Side-chain edits in a minibinder for a ribosomal-protein-alanine N-acetyltransferase

The target was a ribosomal-protein-alanine N-acetyltransferase from Flavobacteriales: MTEIRLEKYQSTDFEEYFSLVSDDEIMKYITGKGLNKDEAGKKFLSILRQSSVDAQLGYFKVFETSTNILLGDCKIVYNTHLERSLEIGYLLKKEFWQKGIGTLICAELIKGAREKFSDFKIIAIIDPENIPSRKLLEKFGFESYWKGIENDIPTEKLKMK

The starting binder had 63 residues: LTPRELSHLPPAEFKAYFQELRRRLRGNGYTPDPERDAVDELMREVARAEREEFPGVFRSYRF

Co-folded model of the target and the binder:
């Protein structure tokens, strides 16, 4: 049985972070291509800031527990638009796609948030053509509340009370 | 500090800013809700300032 472990990013983790976000295929549907070192550096400082405010919130490395292999990373952070809302997301290395790991990440992030932020909504963002992700999120109780184009990319937003 | 100025602080100073904010609100007899609302609002504003300054870099992860 696959079991994952989340570890919050530390200031010494830039190279692990860069190994994920410099990859063109991983980042294709987020920024269009992998981040260069200057871009990743700016984002990593923001990640450390966002991760410093609450113990349950921030960006986390995702490891497979038995092997300690880095699978990717994930986040649960304050949403940029809606009040009293948290936003979740994740990245996985390509070899770990389509293996049910997104479900494990979603469960862990929600579990952590409910300890302190049970009165906050949780927001997720998907490609509207990504039916498996919508079905996954609907199983956790998310409902679509917005569809449109954001930054020239088709976007669907879902929320969970 | 403004949200733009906060978005440029070193992470340790950013953390300290929010620790002090919480301490002040609790020390004035406020309940947890006003403290949490203040943090929520300020973090939302900081994130928005980052996206406005570097829109190609600060894009949402997807699920």
């Amino acid at each position: 049985m696959t079991e994952i472990r989340l570890e919050k990013y530390q200031s010494t983790d830039f190279e692990e972070y860069f190994s994920l976000v410099s990859d063109d295929e991983i980042m294709k549907y987020i920024t269009g291509k992998g981040l260069n070192k200057d871009e990743a550096g700016k984002k990593f400082l923001s990640i450390l800031r966002q991760s410093s405010v609450d113990a349950q919130l921030g960006y986390f490395k995702v490891f497979e527990t038995s092997t300690n292999i880095l699978l990717g990373d994930c986040k649960i952070v304050y949403n940029t638009h809606l009040e009293r809302s948290l936003e979740i997301g994740y990245l996985l290395k390509k070899e770990f796609w389509q293996k049910g790991i997104g479900t494990l990440i979603c469960a862990e992030l929600i579990k952590g948030a409910r300890e302190k932020f049970s009165d906050f909504k949780i927001i997720a963002i998907i490609d509207p053509e990504n039916i498996p992700s919508r079905k996954l999120l609907e199983k956790f109780g998310f409902e679509s509340y917005w569809k449109g184009i954001e930054n020239d990319i088709p976007t669907e937003k879902l929320k969970m009370k | 500090l403004t949200p733009r100025e906060l978005s440029h602080l070193p992470p340790a100073e950013f953390k300290a800013y929010f620790q002090e904010l919480r301490r002040r609100l609790r020390g004035n007899g406020y309940t947890p809700d006003p403290e949490r609302d203040a943090v929520d609002e300020l973090m939302r504003e900081v994130a928005r300032a980052e996206r406005e300054e570097f829109p190609g870099v600060f894009r949402s992860y997807r699920f």

The site was an extended one. The binder's first two helices met the target around Arg49 and Val53, its third helix ran past the target's Phe120, Tyr78 and Thr80, and its tail reached the target strands bearing Tyr90 and Ile125. All structures and outcomes here were predicted by a model, and none was tested in an experiment. Each round edited the best design so far, which we'll call the baseline.

Round one tried R44Y, which scored below the starting design. On the third helix, the binder's Arg44 had lain along Thr80, His81 and Glu83 of a target loop. Tyrosine kept only Thr80, and farther off the binder's Arg22 lost its salt bridge to the target's Asp54. A flexible, positive side chain probably suited this loop, with its glutamate, better than a rigid ring.

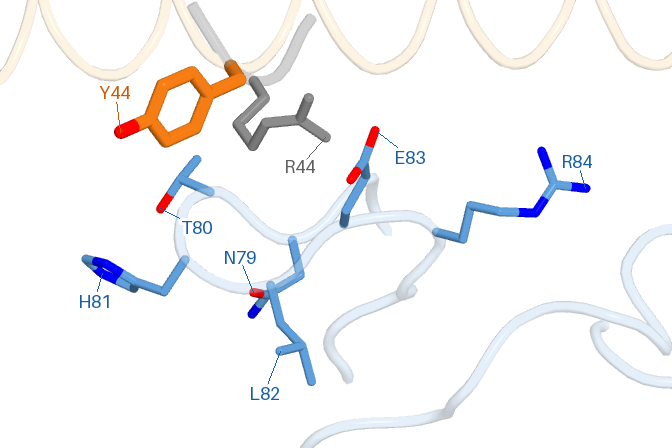
R44Y beside the target's Thr80, His81 and Glu83, with the old side chain in gray, the new one in orange and target residues in blue. Throughout, dashed lines are the polar contacts of just the one model drawn; a bond that most other predictions lack is treated as absent in the text.

Round two made A47L, one helical turn along, and computed binding went up. Alanine had touched the target's Thr80, whereas leucine reached its Gln50 and Tyr78. The larger nonpolar side chain seemed to fill space between a target helix and strand, outweighing a lost hydrogen bond from the binder's Arg51 to the target's Thr80. Leu47 joined the baseline.

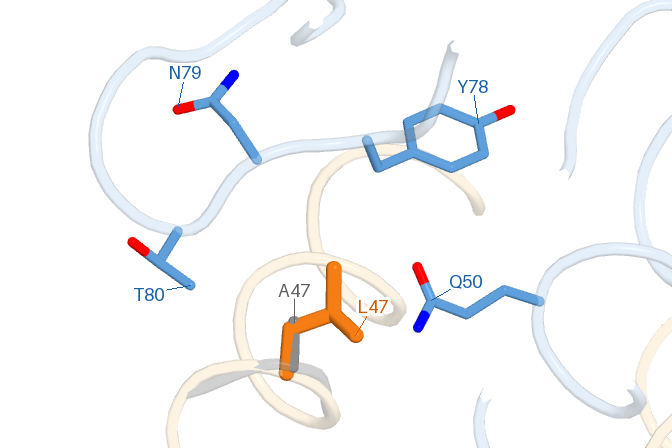
A47L with the target's Gln50, Tyr78 and Thr80.

In round three, F14H on the second helix scored below that baseline. Phenylalanine had rested against the target's Arg49 and Val53. Histidine stayed against Arg49 and formed hydrogen bonds to its backbone and to the target's Ser52, but it let go of Val53, while the binder's Met43 lost the target's Gln50. The new polar bonds apparently did not repay the lost packing.

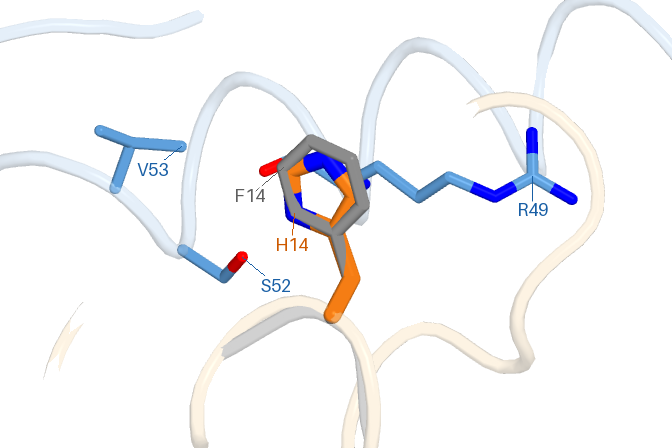
F14H with the target's Arg49, Ser52 and Val53.

With F14Y in round four, computed binding went down. Tyrosine kept the contacts with the target's Arg49 and Val53, and the binder's Arg51 even gained a hydrogen bond to the target's Thr80 and a salt bridge to its Glu87. The contacts did not explain the result, though an added hydroxyl can be costly to bury.

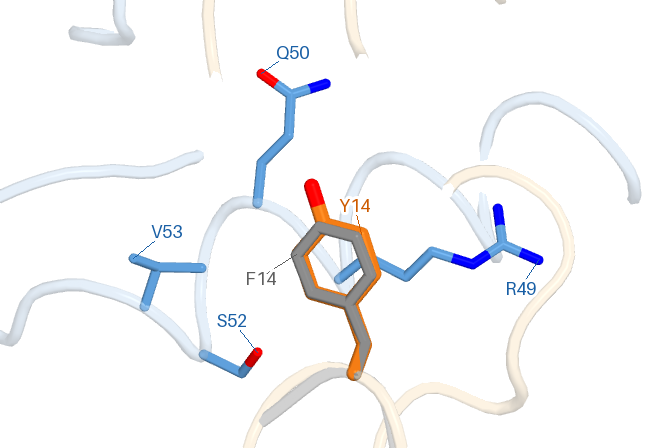
F14Y near target residues Arg49, Gln50, Ser52 and Val53.

Round five brought R36M, early in the third helix, and it scored above the baseline. Arginine had made a salt bridge with the target's Asp119 and a hydrogen bond to its Lys116 backbone, but also sat near the positive charge of its Arg84. Methionine instead nestled against the target's Lys116, Phe117 and Phe120. A flexible, nonpolar side chain plausibly suited this aromatic patch and relieved the repulsion. The baseline now carried Met36 and Leu47.

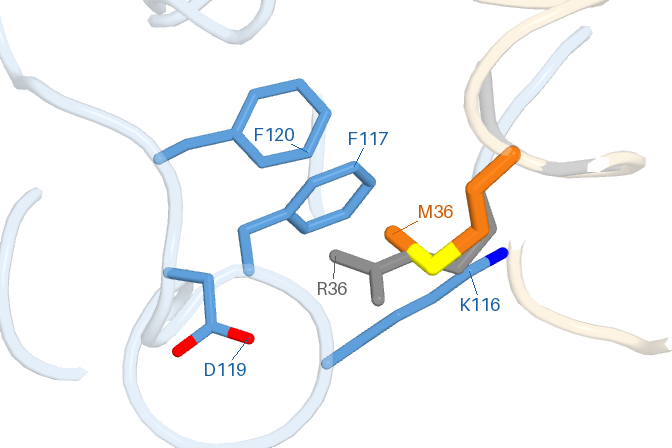
R36M with the target's Lys116, Phe117, Asp119 and Phe120.

Round six applied F14H to this new baseline, and computed binding went down sharply. Histidine again traded the target's Val53 for hydrogen bonds to Ser52 and the Arg49 backbone, and the binder's Met43 again parted from the target's Gln50. Why much the same exchange cost more here was not clear from the contacts.

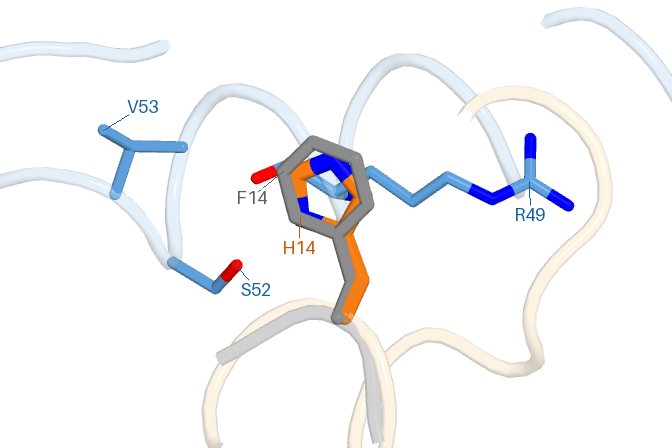
F14H beside target residues Arg49, Ser52 and Val53.

V57I, in round seven, scored below the baseline. At this position in the binder's tail, both valine and isoleucine leaned on the target's Glu39. The extra carbon gained no new partner, and the contacts offered no reason for the decline.

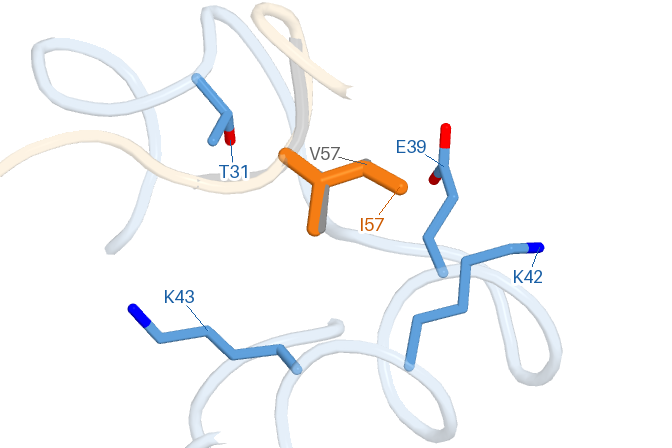
V57I among the target's Thr31, Glu39, Lys42 and Lys43.

Round eight made L6V in the first helix, and the design scored far below the baseline. Leucine had only grazed the target's Arg49. Valine had no lasting contact with the target, and the binder's Met43 lost the target's Gln50. So large an effect from so marginal a contact suggested that Leu6 helped to hold the binder's own shape.

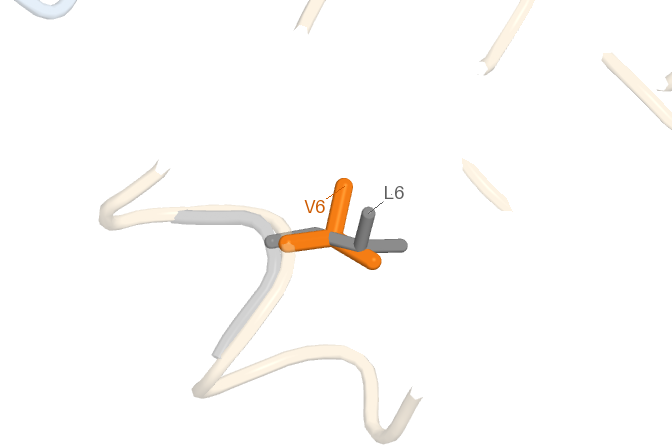
L6V, with no target residue near enough to be drawn.

In round nine, F63W at the tip of the tail sent computed binding down. Phenylalanine had occupied a largely hydrophobic target pocket of Ile88, Gly89, Tyr90, Cys106, Leu136 and Leu137. Tryptophan stayed there, exchanging Leu136 for Leu109, but the binder's neighboring Arg62 lost its backbone hydrogen bond with the target's Tyr90 and its contact with Ile126. The bulkier ring may have nudged the tail out of alignment.

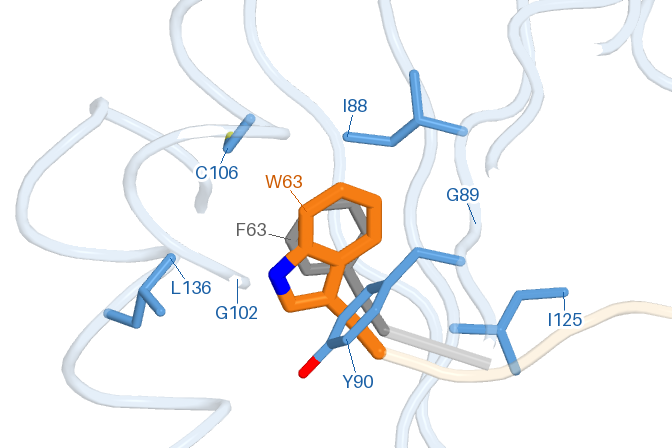
F63W with target residues including Ile88, Tyr90, Cys106 and Leu136.

Round ten's edit, L6Q, scored far below the baseline. Glutamine brushed the target's Arg49 just as leucine had, so the contacts left the drop unexplained. With valine shorter and glutamine polar, one reading was that the binder's fold needed both leucine's shape and its hydrophobicity.

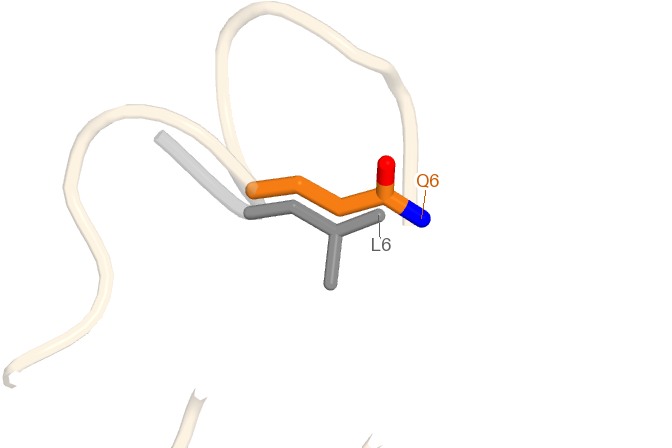
L6Q, with no target residue within drawing range.

With F14I in round eleven, computed binding went down steeply. Isoleucine held the target's Arg49 but lost Val53. The binder's Pro11 gave up the target's Leu45 while gaining a backbone hydrogen bond to Ser52, and the binder's Met43 came away from the target's Gln50. Hydrophobicity alone seemed insufficient without the reach of the flat ring.

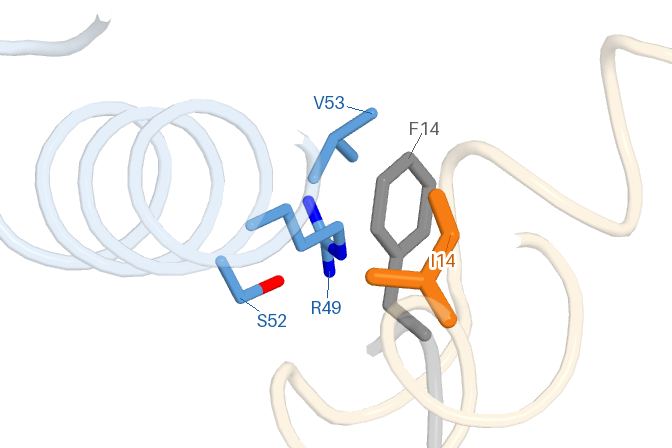
F14I with the target's Arg49, Ser52 and Val53.

Round twelve tried F14E, which scored far below the baseline. The glutamate could not be placed reliably, so its contacts were unknown. Although the target's Arg49 offered an opposite charge, a carboxylate was probably a poor substitute for a ring lying against that arginine and Val53.

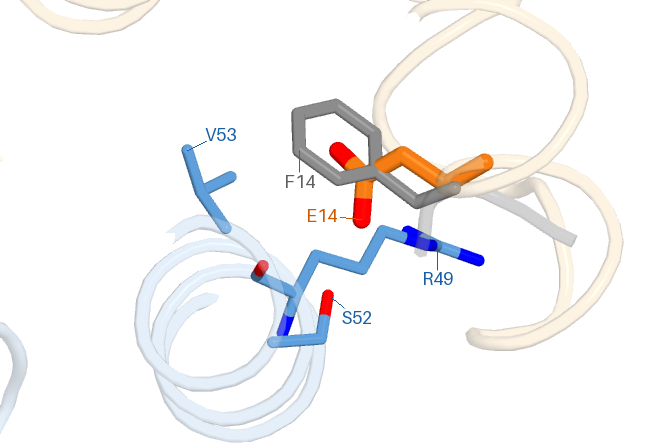
F14E near the target's Arg49, Ser52 and Val53.

In round thirteen the edit was E50L, late in the third helix, and computed binding went down a long way. Glutamate had formed a hydrogen bond with the target's Ser46 and a salt bridge with its Arg49. Leucine made neither and merely skimmed Ser46, while the binder's Arg59 lost the target's Asn151. This spot appeared to call for a charged, hydrogen-bonding partner.

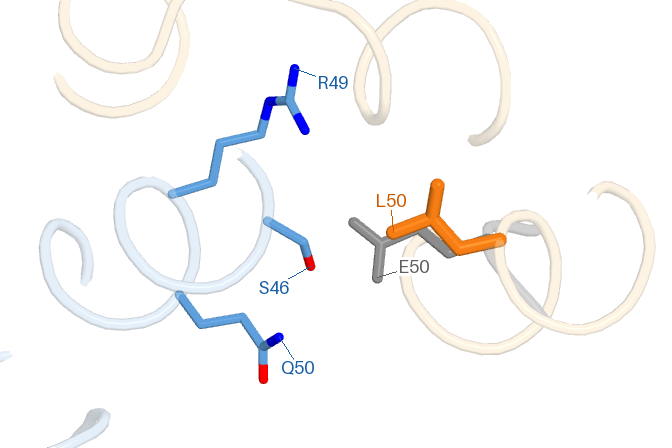
E50L with the target's Ser46, Arg49 and Gln50.

Next door, R51L scored below the baseline in round fourteen. Arginine had touched and hydrogen-bonded to the target's Thr80, although it lay near the like charge of the target's Lys75. Leucine kept no consistent hold on the target. Removing a possible repulsion presumably did not make up for losing Thr80.

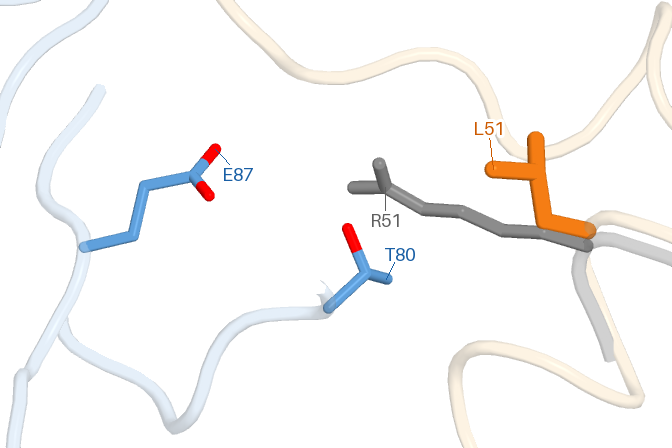
R51L with the target's Thr80 and Glu87.

Round fifteen made V57A in the tail, and computed binding went down. Alanine still met the target's Glu39, while the binder's Arg59 shifted from the target's Asn151 to Ile153. That gave no clear explanation, but since both a larger and a smaller residue had fared worse, valine may have been the closest fit.

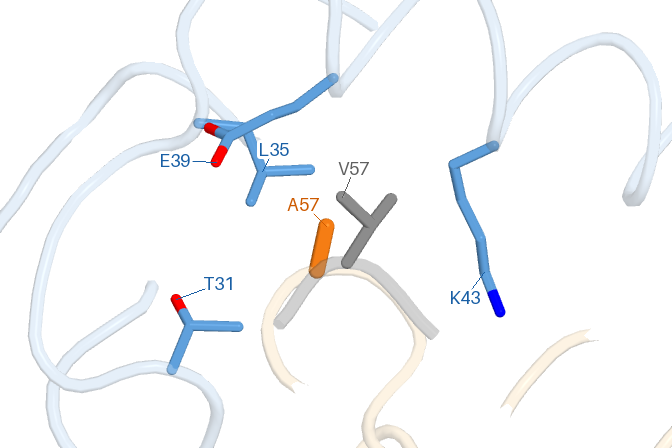
V57A among the target's Thr31, Leu35, Glu39 and Lys43.

Round sixteen put S7E into the first helix, and it scored far below the baseline. The backbone hydrogen bond to the target's Arg49 survived, and the binder's Leu47 added a contact with the target's Asn79, so the interface showed no obvious cause. Serine's small size may have mattered to the binder's local shape.

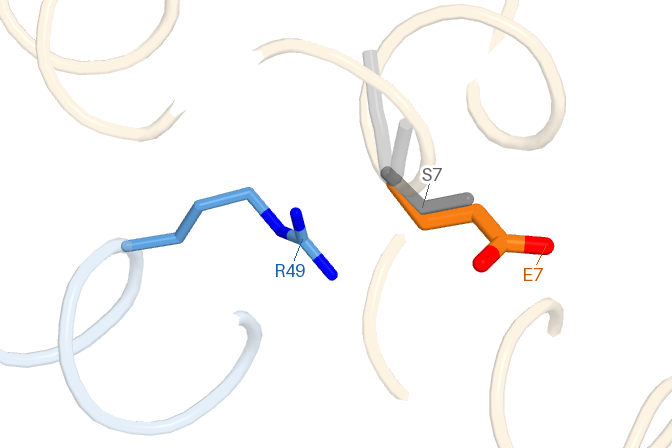
S7E beside the target's Arg49.

The best design therefore carried R36M and A47L. It scored far above the start, and its interface was predicted with confidence.

Its sequence was: LTPRELSHLPPAEFKAYFQELRRRLRGNGYTPDPEMDAVDELMREVLRAEREEFPGVFRSYRF

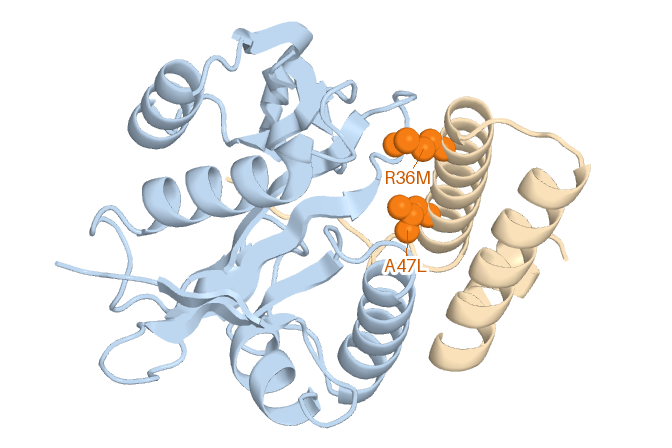
The whole final complex, with the target in pale blue, the binder in pale orange and the R36M and A47L side chains as orange spheres.

So what did this target want from a binder? The predictions favored nonpolar side chains at two places on the third helix: methionine at 36, against the target's Phe117 and Phe120, and leucine at 47, against its Gln50 and Tyr78. They preferred phenylalanine at 14, over the target's Arg49 and Val53, and at 63, in the hydrophobic pocket. They also favored keeping charged residues with good polar partners: the binder's Glu50 for the target's Ser46 and Arg49, and the binder's Arg44 and Arg51 along the target's Thr80 loop.

The predictions argued against leucine at binder position 50 or 51, tyrosine at 44, a larger ring at 63, and polar, charged or branched replacements at 14. They also favored leaving the binder's Leu6, Ser7 and Val57 alone, since even residues with little target contact could matter to computed binding.